The site on this single-stranded DNA-binding protein from Bacillota posed a problem of mixed chemistry. Its strands presented aromatic and aliphatic side chains among small polar ones, while acidic and basic residues lay in both strands and loops. A binder had to cover the nonpolar surface while accommodating the hydroxyl groups and charges around it.

Target sequence: MINQVTLVGRLTKDPEARKTMEGKSVLSVTIAVNRPYKNQQGQIDADFVLCTIWNRAADNTEKYCRKGSVVGVTGRIQTRYFENDQGKRTYITEVVAENIRFLDSKQASPVTPEPSKKEPIELPF

Starting nanobody (VHH) sequence: QLQLVESGGGLVQAGGSMRLSCAASRNTDDFEMGWHRQAPGKQRELVAKIWFDKPDYADSVKGRFTISRDNTKNTVYLQMNSLKVEDTAVYYCAAIDFQRFEMYWGQGTQVTVSS

All structures and outcomes described here were computed, and none rests on a measurement. Residues are numbered sequentially along each chain, not by an antibody scheme. Each mutant was made from, and compared with, the best design up to that point, termed the reference. All changes were in the binder.

## Mutant 1: position 52

Phenylalanine 52 was changed to valine. In CDR2, Phe52 had rested against the target's Thr12, Thr30 and Phe48. Modelled with the target, the mutant appeared a far weaker binder. It had no reliable pose, perhaps because a short, branched side chain could not span that surface.

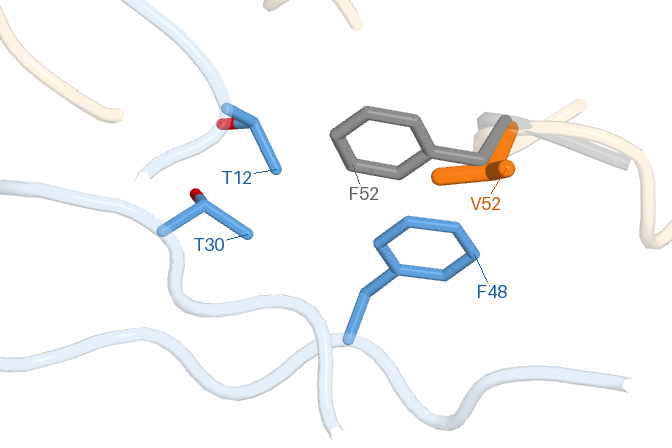
Phenylalanine 52 (gray) to valine (orange), overlaid on the reference pose, with target Thr12, Thr30 and Phe48 in blue. Only one of the repeated predictions is pictured each time, with dashes for its possible hydrogen bonds; the text counts only contacts that most of the models share.

## Mutant 2: positions 52, 54 and 102

This mutant combined phenylalanine 52 to alanine, lysine 54 to tryptophan and glutamate 102 to tryptophan. Lys54 had hydrogen-bonded to the target's Ala46 backbone near Arg35, while Glu102 in CDR3 only grazed target Phe82. The predicted outcome was a large loss. The complex was poorly defined, and removal of the Phe52 ring was one possible cause among several.

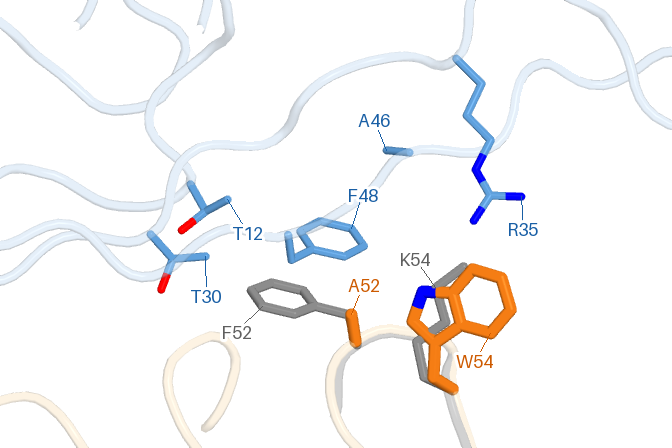
Lysine 54 to tryptophan and phenylalanine 52 to alanine, overlaid near target Arg35, Ala46 and Phe48.

## Mutant 3: position 30

Aspartate 30 in CDR1, which formed a salt bridge with target Lys13, was changed to lysine. With this change in place, predicted affinity was much lower. No dependable pose emerged, plausibly because attraction to Lys13 had become repulsion.

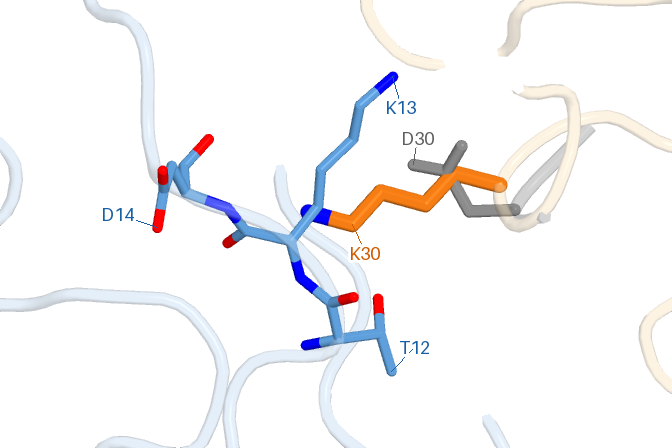
Aspartate 30 to lysine, overlaid near target Thr12, Lys13 and Asp14.

## Mutant 4: position 102

Glutamate 102, at the edge of target Phe82, was changed to methionine. Computed binding was weaker, and the pose became uncertain. So marginal a contact did not explain the result.

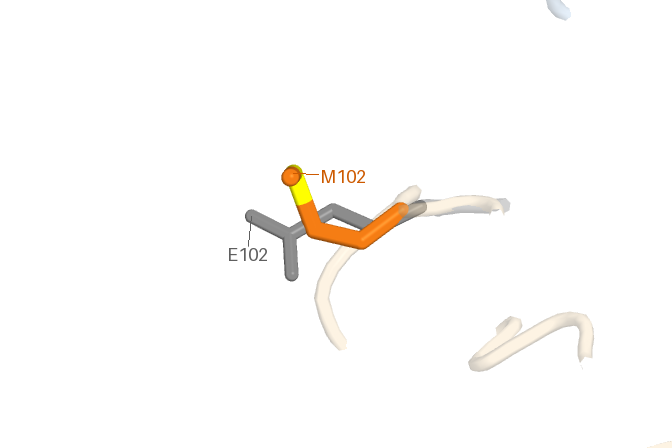
Glutamate 102 to methionine, overlaid on the reference pose, with no target residue close enough to draw.

## Mutant 5: positions 51, 54 and 101

The changes were tryptophan 51 to leucine, lysine 54 to valine and phenylalanine 101 to tryptophan. Trp51 had covered target Thr30 and Phe48, and Phe101 in CDR3 had met target Ser28, Arg80, Phe82 and Ile92. Predicted binding was far lower. With both loops altered and no trustworthy pose, no single change could be blamed.

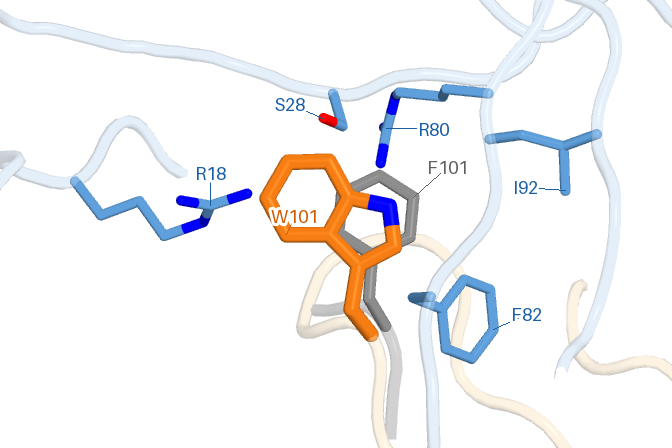
Phenylalanine 101 to tryptophan, overlaid near target Ser28, Arg80, Phe82 and Ile92.

## Mutant 6: position 101

Phenylalanine 101 to aspartate replaced the ring lying against target Phe82 and Ile92. It left the nanobody a much weaker predicted binder, with no settled placement. A carboxylate was probably costly to desolvate beside these nonpolar residues, even with target Arg80 nearby.

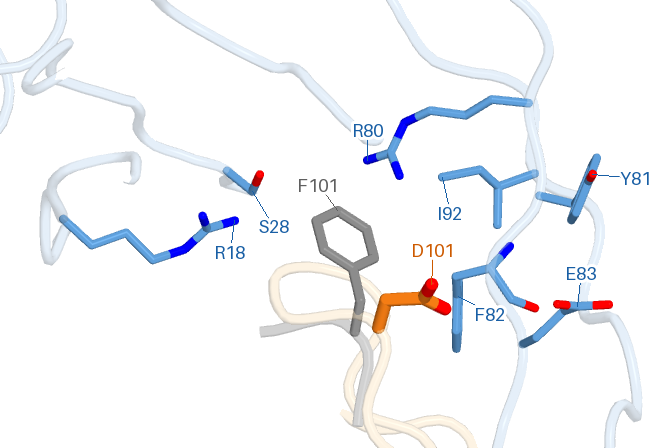
Phenylalanine 101 to aspartate, overlaid near target Arg80, Phe82 and Ile92.

## Mutant 7: position 52

Phenylalanine 52 to histidine exchanged the ring facing target Thr12, Thr30 and Phe48 for an imidazole. The modelled mutant seemed a far weaker binder and could not be placed reliably. Aromaticity alone apparently did not suffice when the ring was smaller and more polar.

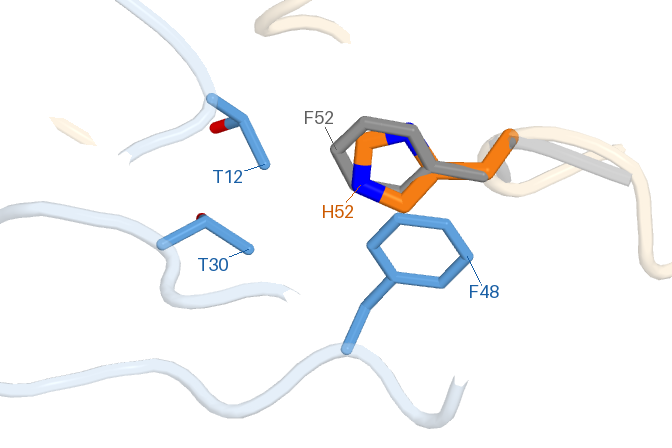
Phenylalanine 52 to histidine, overlaid near target Thr12, Thr30 and Phe48.

## Mutant 8: position 98

Phenylalanine 98 in CDR3, seated against target Leu50, Phe82 and Ile92, was changed to tyrosine. The predicted outcome was a large gain, and this mutant became the reference. Tyr98 kept the same partners, so the contacts did not explain the gain. Its hydroxyl may have suited the polar border of this hydrophobic patch.

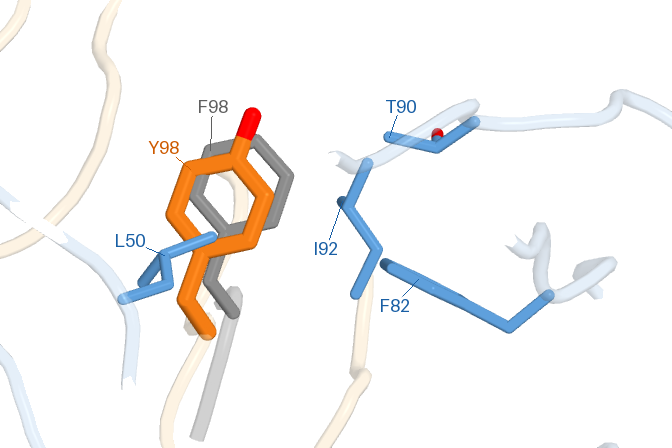
Phenylalanine 98 to tyrosine, with target Leu50, Phe82, Thr90 and Ile92.

## Mutant 9: position 100

Arginine 100 in CDR3 was changed to glutamine. It had formed a salt bridge with target Glu16 while lying against the like-charged Arg18. Once glutamine was present, expected affinity was lower. Gln100 hydrogen-bonded to target Arg18, but the salt bridge disappeared, as did the contact of binder Phe101 with target Ser28. A positive charge here seemed worth the repulsion it incurred.

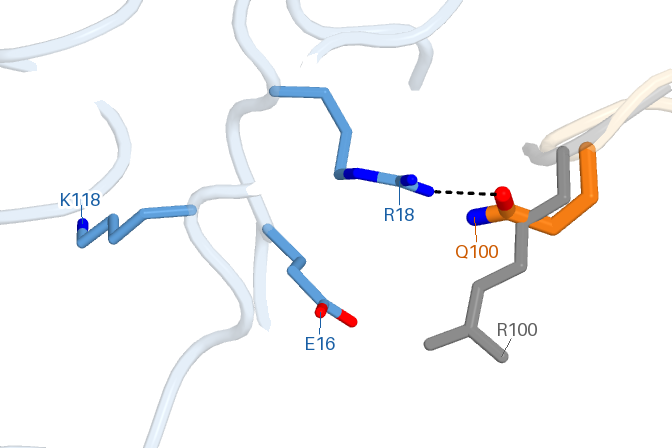
Arginine 100 to glutamine, with target Glu16, Arg18 and Lys118.

## Mutant 10: position 52

Phenylalanine 52, still against target Thr12, Thr30 and Phe48, was changed to aspartate. Predicted binding was much weaker, with no credible pose. As with valine and histidine, the likely cause was the loss of a broad nonpolar face.

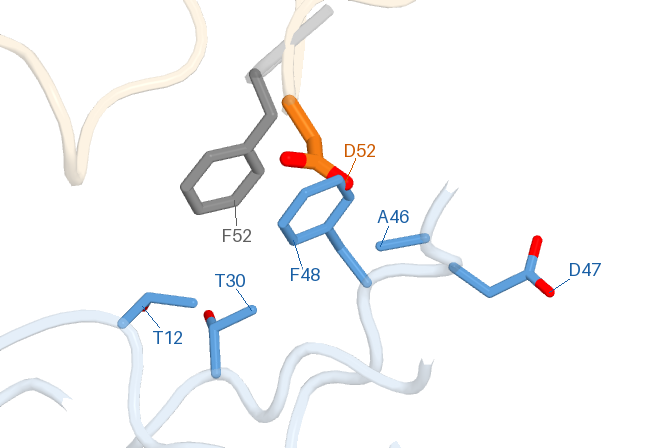
Phenylalanine 52 to aspartate, overlaid near target Thr30, Asp47 and Phe48.

## Mutant 11: positions 27, 101 and 102

Asparagine 27 to aspartate accompanied phenylalanine 101 to asparagine and glutamate 102 to aspartate. Asn27 in CDR1 and Glu102 had merely brushed target Lys13 and Phe82, respectively, whereas Phe101 engaged target Ser28, Arg80, Phe82 and Leu123. Computed binding was far lower, and the geometry was unresolved. Losing the ring was a plausible cause, though it was not isolated here.

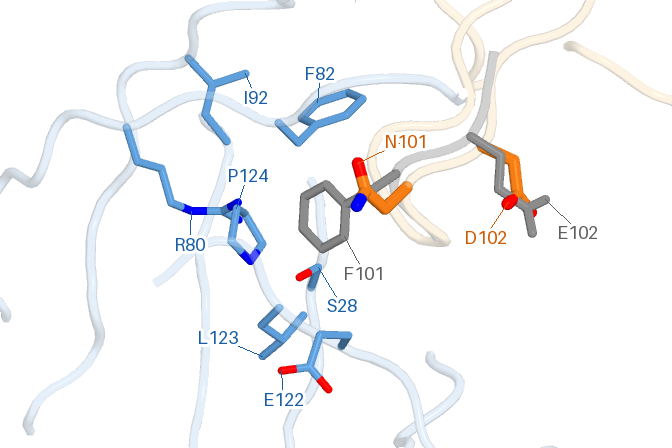
Phenylalanine 101 to asparagine and glutamate 102 to aspartate, overlaid near target Arg80, Phe82 and Leu123.

## Mutant 12: positions 53, 54 and 101

The changes were aspartate 53 to threonine, lysine 54 to proline and phenylalanine 101 to proline. Asp53 had sat near the like-charged target Asp45, Lys54 against target Ala46 and Phe48, and Phe101 on the Phe82 patch. Together the changes left a far weaker predicted binder with no clear pose. The prolines may have distorted both loops as well as removing contacts.

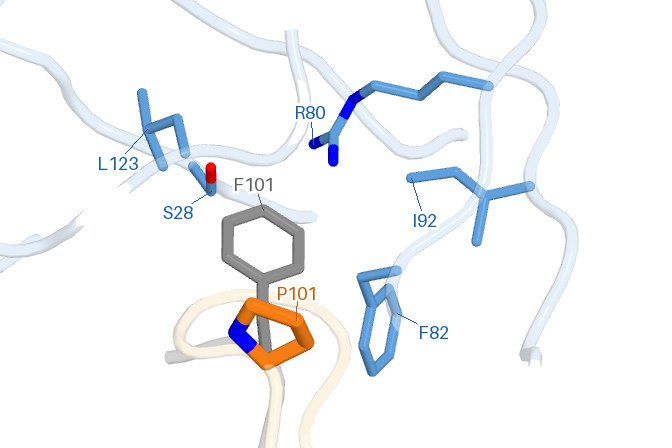
Phenylalanine 101 to proline, overlaid near target Ser28, Arg80, Phe82 and Leu123.

## Mutant 13: positions 30, 102 and 103

This mutant joined aspartate 30 to glutamate, glutamate 102 to lysine and methionine 103 to histidine. Asp30 had paired with target Lys13, Glu102 had skimmed target Phe82, and Met103 in CDR3 had touched target Phe82, Asn84 and Thr90. In the modelled complex it appeared a stronger binder, and all three changes were carried forward.

Glu30 hydrogen-bonded to target Thr12 and lay against Lys13 without the salt bridge, while Lys102 remained peripheral. His103 contacted target Phe82, Glu83 and Asn84 and hydrogen-bonded to Thr90. Elsewhere, binder Gln99 reached target Ser28, and binder Phe101 traded target Ser28 and Arg80 for Ile92 and Ile121. The new hydrogen bonds may have helped, but credit could not be apportioned.

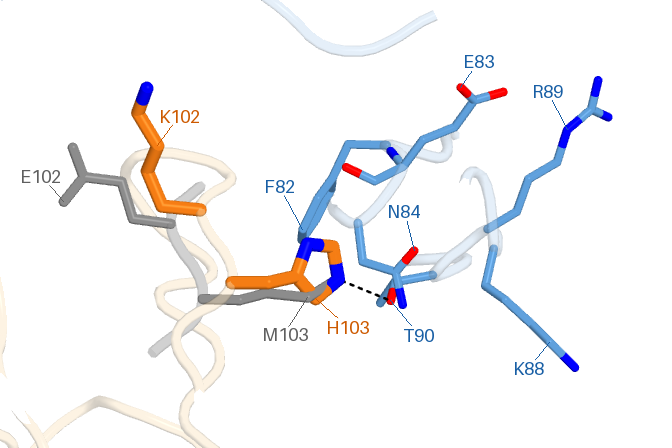
Methionine 103 to histidine and glutamate 102 to lysine, with target Phe82, Glu83, Asn84 and Thr90.

## Mutant 14: positions 27, 30 and 96

Asparagine 27 to glutamate was combined with glutamate 30 to tyrosine and isoleucine 96 to methionine. Asn27 had grazed target Lys13, Glu30 had engaged target Thr12 and Lys13, and Ile96 in CDR3 had leaned on target Phe82 and Thr90. Against the new reference, the predicted outcome was a large loss. No reliable pose remained, and either lost CDR1 contacts or disturbed CDR3 packing could have contributed.

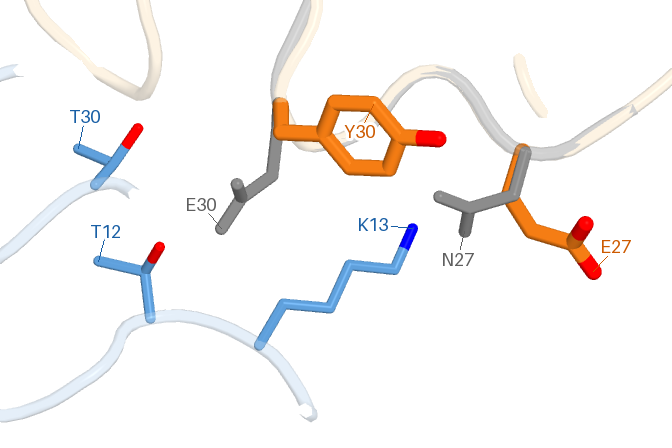
Glutamate 30 to tyrosine and asparagine 27 to glutamate, overlaid near target Thr12, Lys13 and Thr30.

## Mutant 15: position 30

Glutamate 30, beside target Thr12 and Lys13, was changed to serine alone. With serine in the sequence, predicted affinity was much lower and the pose indeterminate. Taken with the lysine and tyrosine mutants, this suggested that the position needed a carboxylate near Lys13.

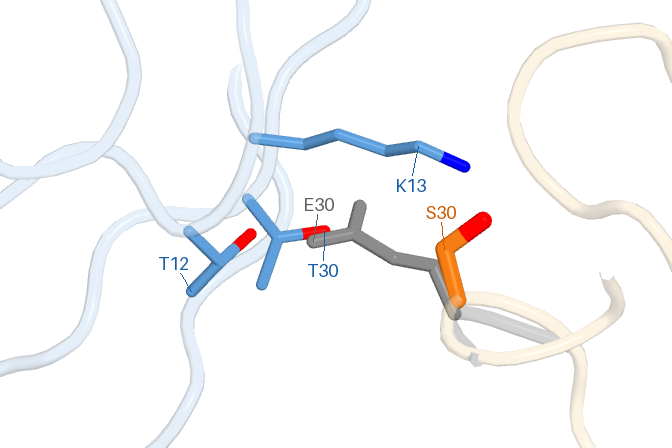
Glutamate 30 to serine, overlaid near target Thr12, Lys13 and Thr30.

## Mutant 16: position 99

Glutamine 99 in CDR3, which touched target Ser28, was changed to histidine. Computed binding was stronger, and the mutant became the reference. His99 lay along target Ser28, Val29 and Thr30, hydrogen-bonding to both hydroxyls and the Ser28 backbone. Binder Tyr98 also reached target Thr90, while binder Phe101 left target Ile92. Fuller engagement of the Ser28 strand was a plausible source of the gain.

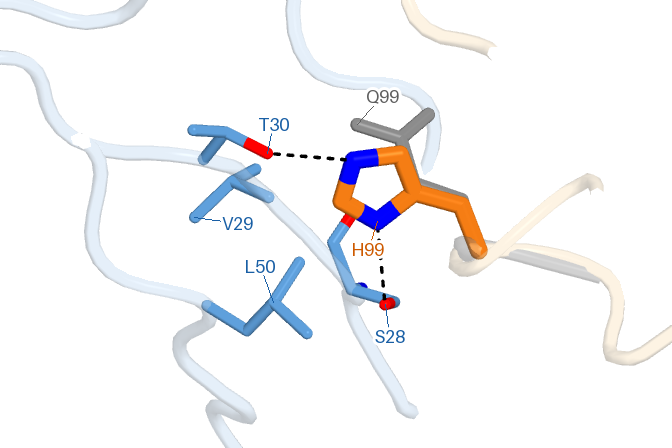
Glutamine 99 to histidine, with target Ser28, Val29, Thr30 and Leu50.

## Mutant 17: position 100

Arginine 100, paired with target Glu16 near Arg18, was changed to lysine. Predicted binding held steady, and arginine was retained. Lys100 lacked the salt bridge but touched target Ile121, and binder Tyr98 lost target Thr90. Given the glutamine result, positive charge may have mattered more than a particular ion pair.

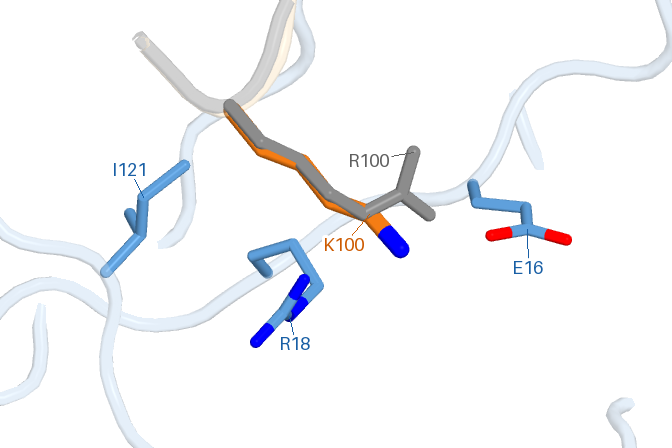
Arginine 100 to lysine, with target Glu16, Arg18 and Ile121.

## Mutant 18: position 99

Histidine 99, hydrogen-bonded to target Ser28 and Thr30, was changed to leucine. This left an about equally good predicted binder, so histidine stayed. Leu99 rested on target Ser28 and Val29 without those hydrogen bonds, suggesting that covering the strand mattered more than bonding to it.

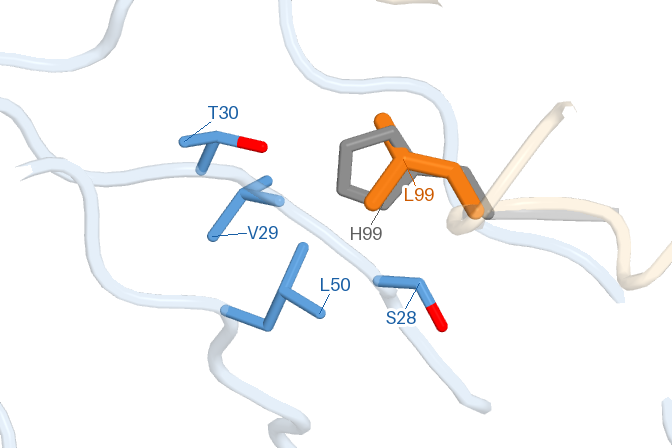
Histidine 99 to leucine, with target Ser28, Val29, Thr30 and Leu50.

## What the predictions favored

The best design was mutant 16, predicted to bind far better than the start. It carried aspartate 30 to glutamate, phenylalanine 98 to tyrosine, glutamine 99 to histidine, glutamate 102 to lysine and methionine 103 to histidine.

Final sequence: QLQLVESGGGLVQAGGSMRLSCAASRNTDEFEMGWHRQAPGKQRELVAKIWFDKPDYADSVKGRFTISRDNTKNTVYLQMNSLKVEDTAVYYCAAIDYHRFKHYWGQGTQVTVSS

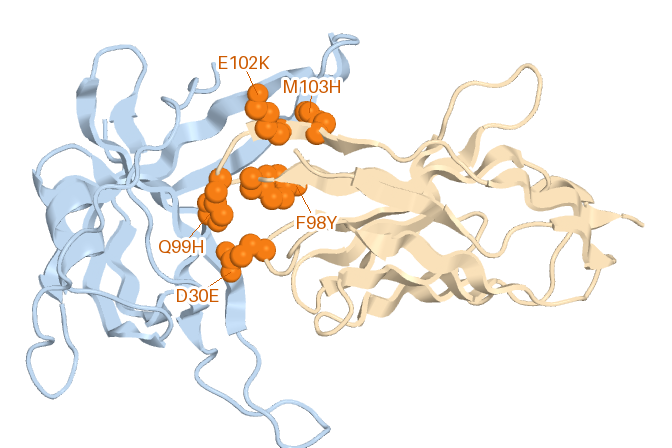
The final complex, with the target pale blue, the binder pale orange and the side chains that differ from the start as orange spheres.

The predictions favored a binder that laid aromatic rings on two patches of the target. Trp51 and Phe52 covered the surface around target Thr30 and Phe48, while Tyr98 and Phe101, flanked by Ile96 and His103, gathered around target Phe82. Tyrosine was strongly preferred to phenylalanine at 98, whereas positions 51, 96 and 103 were never changed alone. Around these patches, the models favored an acid at binder position 30, histidine or leucine at 99, and arginine or lysine at 100. They argued against smaller or polar replacements for Phe52, aspartate at 101, methionine at 102, and removal of the charge at either 30 or 100.